# Fitting a minibinder to an ASCH domain

How can a small protein satisfy a site that mixes oily side chains, positive charges and exposed backbone? Nonpolar surfaces need a close fit, while polar groups need partners to replace the water they lose. Here the target is an ASCH domain-containing protein from unclassified Candidatus Bathyarchaeota, and the binder has 70 residues.

Target sequence: MLFKKHLIEKILSGRKTRTIRRTGRYKVGKVYPIHERPGGAVRGWILIKDKKPKKLGELTAEDVLPDGFDSLEGFVREWKSIYGSFDPEETVWLYDFELTRPEKARGQGT

Starting binder: QGMRFSSREIEEMYRMFQRMEAAGVKMSDDDREIYEILREVYSRRYYRRNGSRRARAAAINRRLKVFYFL

Every structure and binding outcome here is computed, and none comes from measurement. Each trial makes replacements in the binder and is compared with the parent sequence, the best design so far.

## 1. F5Y and F69G

Is binding better after F5Y and F69G, or not?

Prediction: Better, yes, by far.

Binder F69 rests against target L2, F3, L7 and R21, whereas glycine only grazes them. Binder Y5 keeps the contacts with target R37 and P38, and binder Y68 shifts from target I82 to L2 and F3. Glycine may let the tail settle, though neither replacement is tested alone. Both enter the parent sequence.

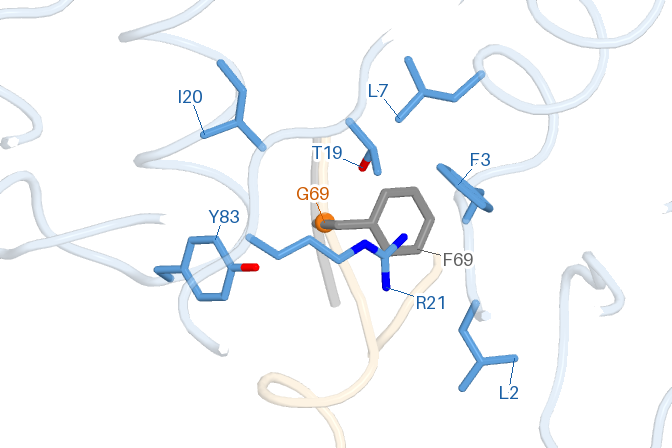
F69G near target L2, F3, L7 and R21, with the old side chain gray, the new one orange and target residues blue. Dashes in these pictures mark polar contacts in a single prediction; the text goes by what most predictions agree on, which may be fewer bonds.

## 2. E33D and Y68A

Should we expect E33D and Y68A to boost binding?

Prediction: No, expect essentially no change.

The shorter D33 keeps the salt bridge to target R25. Binder A68 loses target L2, F3 and E36, but its backbone still hydrogen-bonds to Y83, suggesting that the ring at 68 is dispensable.

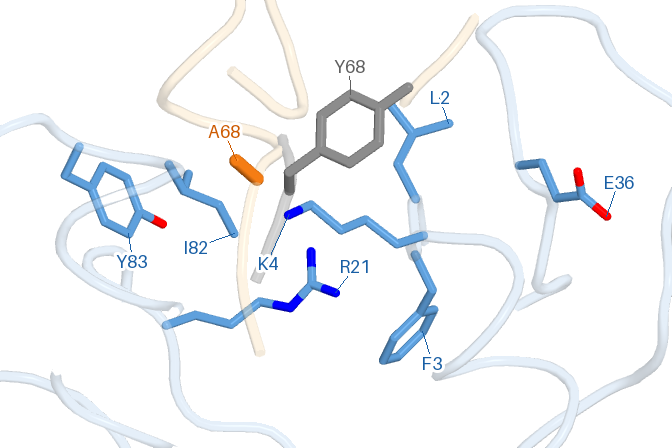
Y68A beside target L2, F3, E36 and Y83.

## 3. D30A and V66L

Might D30A and V66L make this a weaker binder?

Prediction: Yes, a far weaker one.

In helix 2, binder D30 pairs with target R25 and hydrogen-bonds to Y26 and the M1 backbone, while binder V66 only brushes target T23. Alanine cannot make those polar bonds, a plausible cause, but the variant cannot be placed reliably enough to check.

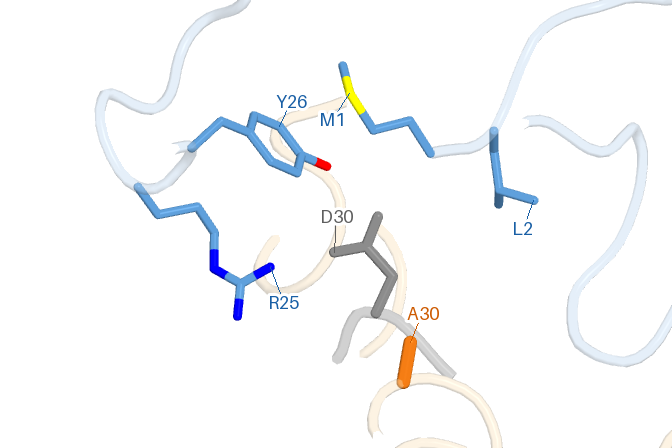
D30A with target M1, R25 and Y26.

## 4. F17L and E33L

Is the variant with F17L and E33L an upgrade or a downgrade for binding?

Prediction: Neither; a sideways move.

Binder L17 largely withdraws from target P38 and G39, and binder L33 gives up the salt bridge to target R25. Neither interaction seems essential, although a new contact between binder D31 and target P38 may compensate.

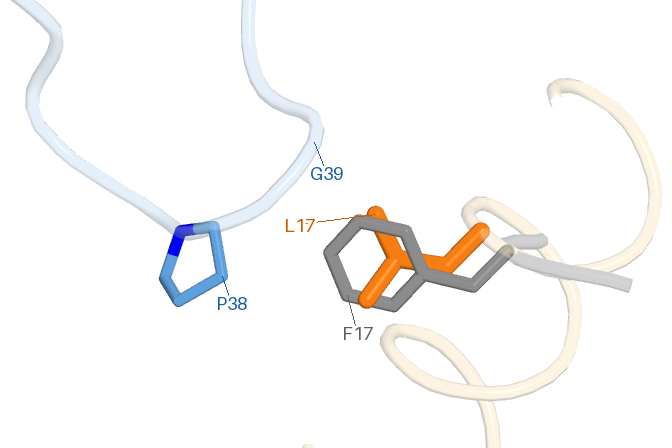
F17L next to target P38 and G39.

## 5. F17I and D30E

In which direction do F17I and D30E shift affinity?

Prediction: Downward; affinity likely drops.

Binder I17 still covers target P38 and G39. Binder E30 holds target Y26 but loses M1 and R25, and neighboring binder D29 and D31 lose their bonds to target K30 and G39. Glutamate preserves the charge but may be too long for this network.

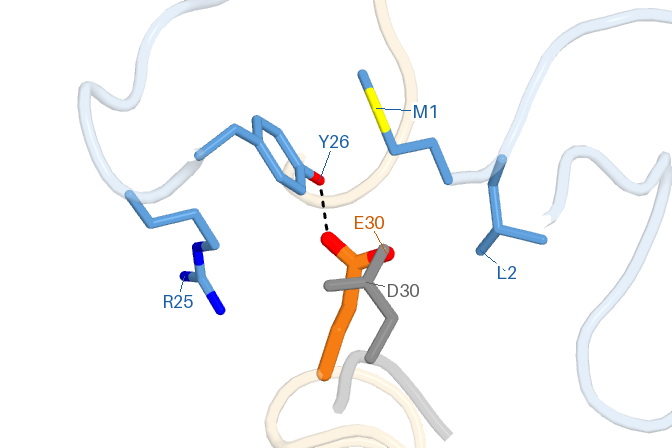
D30E among target M1, R25 and Y26.

## 6. Y5F and F17N

What would you expect if Y5F and F17N were applied?

Prediction: Expect much weaker binding.

Binder F5 still meets target R37 and P38, but N17 in helix 1 loses target P38 and scarcely reaches G39. The tail also loses hydrogen bonds to target E36 and T19. Polar asparagine may suit this patch poorly, though the missing hydroxyl at 5 could also matter.

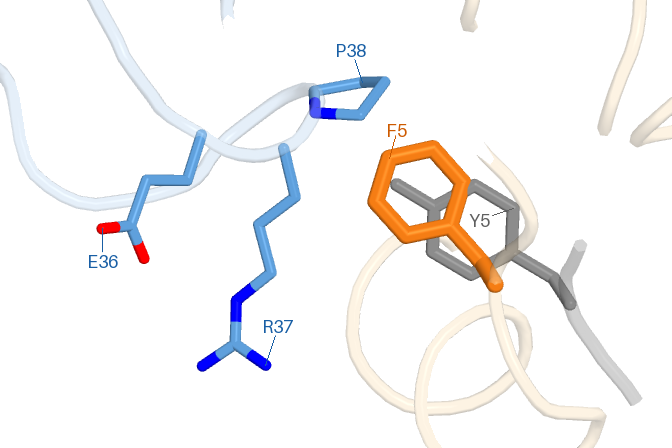
Y5F beside target E36, R37 and P38.

## 7. Q1Y and D31Y

Is binding better after Q1Y and D31Y, or not?

Prediction: It is not; it is far worse.

Binder position 1 stays marginal. Where binder D31 bonds to the target G39 backbone, tyrosine adds hydrogen bonds to target H35, R37 and G40, while binder M3 leaves target I82. These mostly richer contacts do not explain the decline.

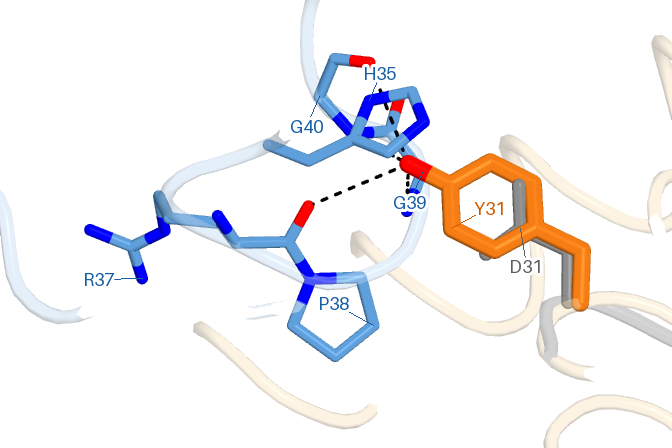
D31Y with target H35, R37, G39 and G40.

## 8. K65R and L70P

Should we expect K65R and L70P to boost binding?

Prediction: Yes, a boost is likely.

Binder R65 lies against target Y83, as lysine does. Binder P70 keeps leucine's pocket, formed by target F69, F75, E78, W79 and I82, and its backbone bonds to target K16, T19 and I20. Binder M3 gains backbone bonds to target S81 and I82. Proline's rigid ring may steady the terminus, but arginine could contribute too. Both join the parent sequence.

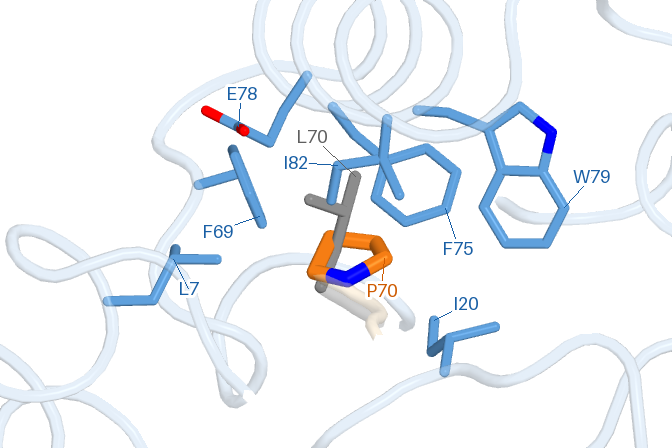
L70P amid target F69, F75, W79 and I82.

## 9. D30S and P70F

Might D30S and P70F weaken the binder?

Prediction: Yes, greatly.

Binder S30 loses aspartate's bonds to target M1, R25 and Y26. Binder F70 retains the pocket contacts and adds target Y83, but binder M3 loses its backbone bonds. The broken polar network, the bulkier terminus or both could be responsible.

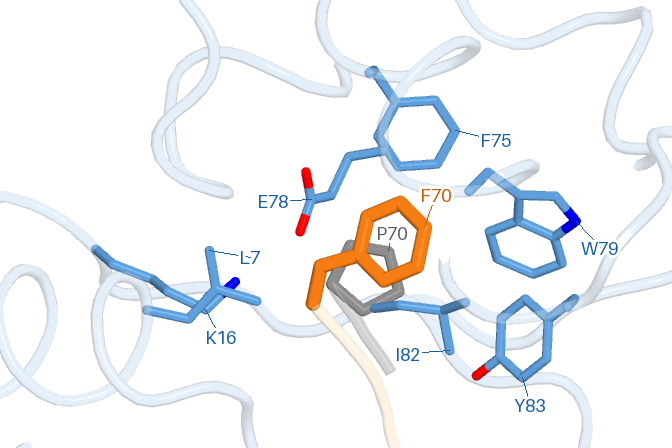
P70F near target F75, W79, I82 and Y83.

## 10. D31N and Y68F

For binding, are D31N and Y68F an upgrade or a downgrade?

Prediction: Neither; the variant stays about level.

Binder N31 preserves the hydrogen bond to the target G39 backbone, so charge seems unnecessary there. Binder F68 loses the bond to target E36 but stays against L2 and F3, suggesting that the hydroxyl adds little.

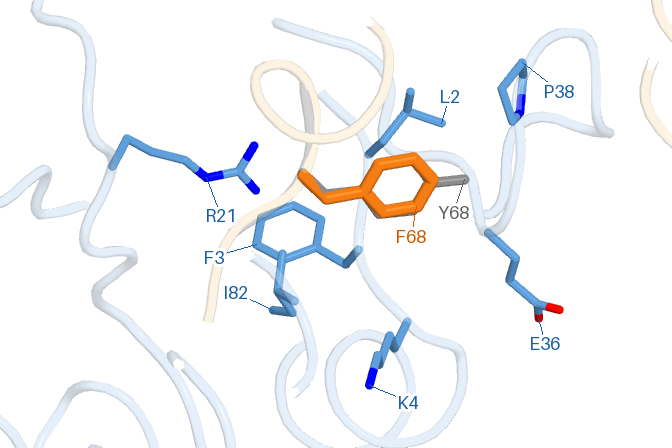
Y68F beside target L2, F3 and E36.

## 11. E33Q and R65F

Which way do E33Q and R65F shift affinity?

Prediction: Neither way; affinity is likely unchanged.

Binder Q33 trades the salt bridge with target R25 for a hydrogen bond. In helix 3, F65 only skims target I82 and Y83, so arginine's closer contact with Y83 appears expendable.

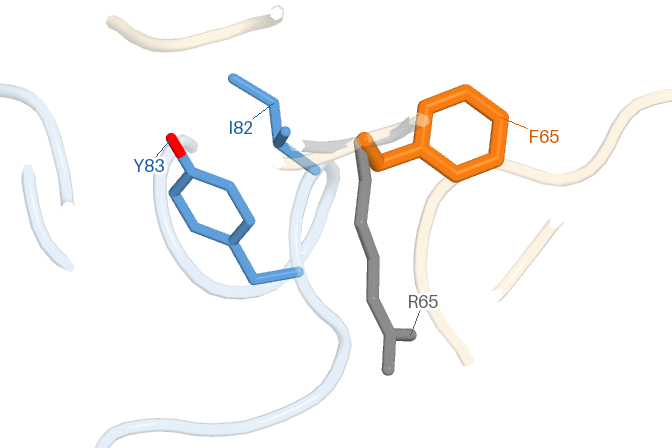
R65F next to target I82 and Y83.

## 12. Y5L and P70Q

What would you expect from Y5L and P70Q?

Prediction: Expect far weaker binding.

Binder L5 loses hold of target R37. Binder Q70 bonds to the backbone of target F75 and W79 but loses T19 and I82, and binder M3 loses its backbone bonds. Burying an amide among aromatic rings may cost more than it returns, although the loss at 5 may share the blame.

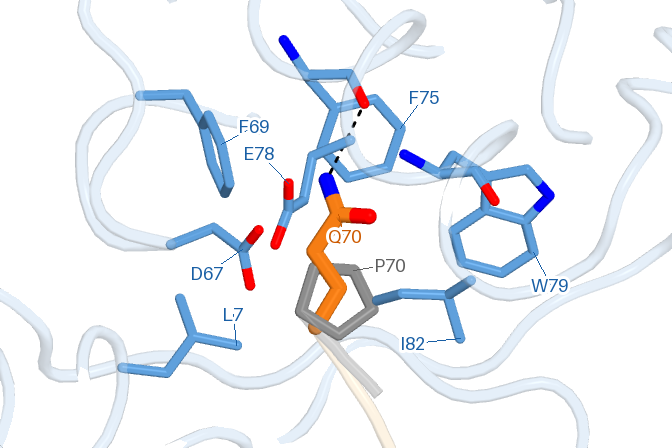
P70Q among target F69, F75, W79 and I82.

## 13. G69M and P70W

Is binding better after G69M and P70W, or not?

Prediction: No, it is much worse.

Binder M69 presses against target L2, F3 and K4, where glycine makes little contact. Binder W70 still touches the pocket but forfeits the backbone bonds to target K16, T19 and I20. The combined bulk probably displaces the tail.

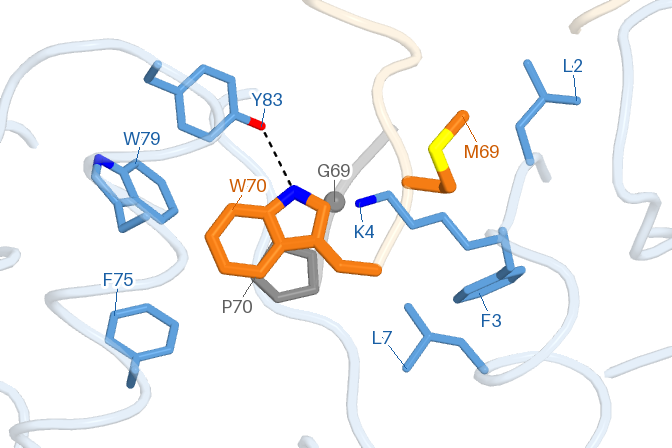
P70W and G69M with target L2, F3, F75 and W79.

## 14. M13I and E33Q

Should we expect a boost in binding from M13I and E33Q?

Prediction: No, expect no real change.

In helix 1, I13 covers target P38 as methionine does, suggesting that either nonpolar side chain serves. Binder Q33 again substitutes a hydrogen bond for the salt bridge to target R25.

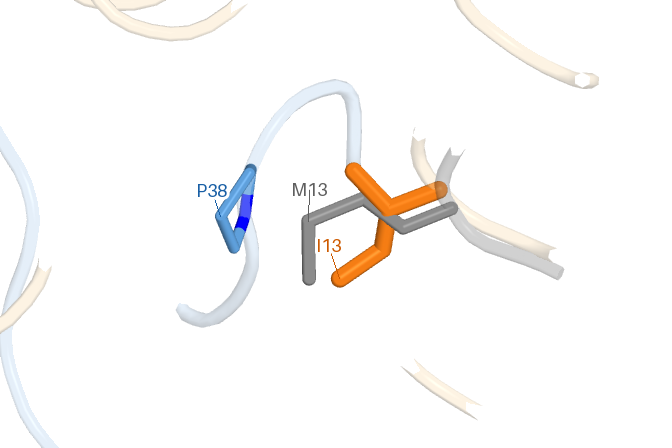
M13I beside target P38.

## 15. Q1M and G69S

Could Q1M and G69S make this a weaker binder?

Prediction: Yes, a much weaker one.

Binder position 1 has little contact to lose. Binder S69 gains hydrogen bonds to target T19 and I20, but binder P70 loses its backbone bond to target I20, as binder M3 does to target S81. Even a small side chain at 69 may disturb a tail shape that glycine allows.

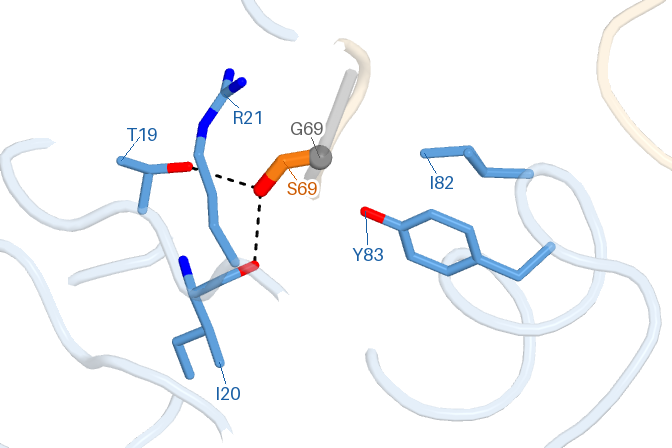
G69S near target T19, I20 and R21.

## 16. E33K and F67L

Is the variant with E33K and F67L an upgrade or a downgrade for binding?

Prediction: Neither; it moves sideways.

Binder K33 reverses the charge and loses the salt bridge to target R25. Binder L67 loses target L2 and R25 but keeps its backbone bond to R21, while binder V66 gains target T23. Neither original side chain appears critical.

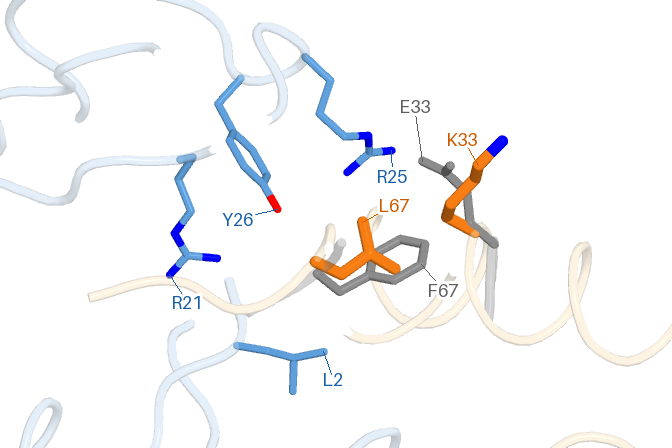
F67L and E33K with target L2, R21 and R25.

## 17. M16S and L64F

In which direction do M16S and L64F move affinity?

Prediction: Downward; a drop is likely.

Binder S16 hardly reaches target G39, which methionine covers. Binder F64 gains a firmer contact with target P38, yet binder M3 loses its backbone bonds and binder R65 leaves target Y83. Either lost cover or crowding by the new ring could account for this.

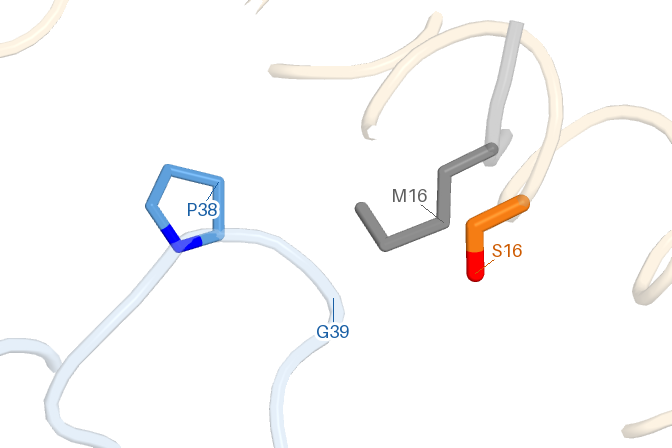
M16S next to target P38 and G39.

## 18. G69F and P70L

What would you expect if G69F and P70L were applied?

Prediction: Expect a large loss of binding.

These replacements restore the starting tail. Binder F69 leans on target L2, F3, R21 and Y26, and binder L70 keeps the pocket contacts, but binder M3 loses target S81 and I82. Since binder Y5 and R65 remain, the tail probably accounts for much of the earlier gain.

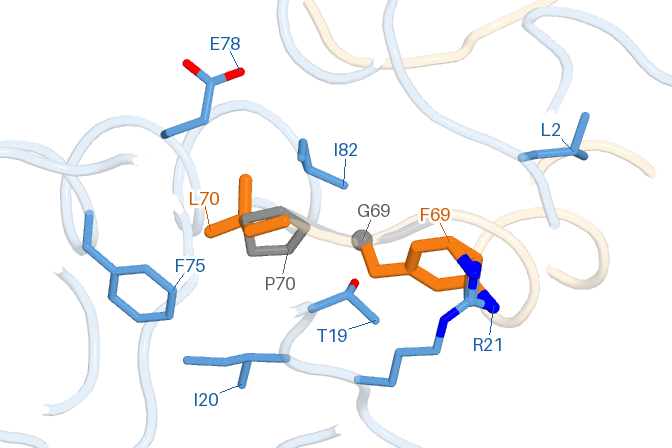
P70L and G69F among target L2, R21, F75 and I82.

## 19. D31H and P70Y

Is binding better after D31H and P70Y, or not?

Prediction: No, it is far worse.

Binder H31 keeps the bond to target G39 and adds contact with H35. Binder Y70 reaches target L7 and Y83 but loses F75, W79, K16 and T19, and binder M3 lets go of target S81 and I82. Tyrosine may be too large for the pocket, though a ring at 31 could also hurt.

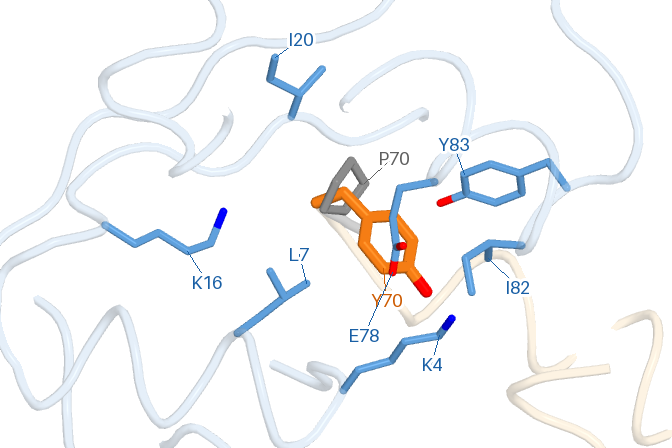
P70Y near target L7, K16, I20 and Y83.

## What this target wants

The best design comes from trial 8. It carries F5Y, K65R, F69G and L70P, and is predicted to bind far better than the start.

Final binder: QGMRYSSREIEEMYRMFQRMEAAGVKMSDDDREIYEILREVYSRRYYRRNGSRRARAAAINRRLRVFYGP

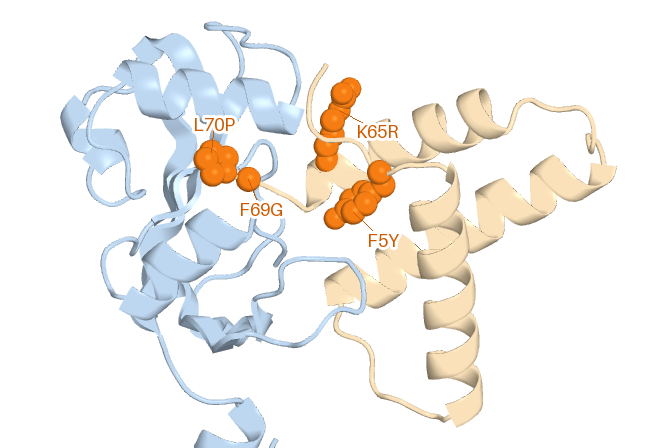
The final complex, with the target pale blue, the binder pale orange and side chains that differ from the start as orange spheres.

Because replacements come in pairs, lessons about single positions are inferences. The predictions favor a compact binder tail, with glycine at 69 and proline at 70, the latter seated in the aromatic pocket while its backbone bonds to target K16, T19 and I20. They also favor aspartate at binder position 30, whose length and charge suit target M1, R25 and Y26.

Around target R37, P38 and G39, the predictions favor tyrosine at binder position 5, nonpolar side chains at 13, 16 and 17, and a small hydrogen-bonding residue at 31. Binder positions 33, 65, 67 and 68 tolerate the alternatives tried.

The predictions argue against a side chain at 69, aromatic or amide side chains at 70, rings at 31, polar residues at 16 or 17, and replacing D30. Added contacts often accompany weaker predicted binding here, so judge each replacement by what the rest of the interface loses as well.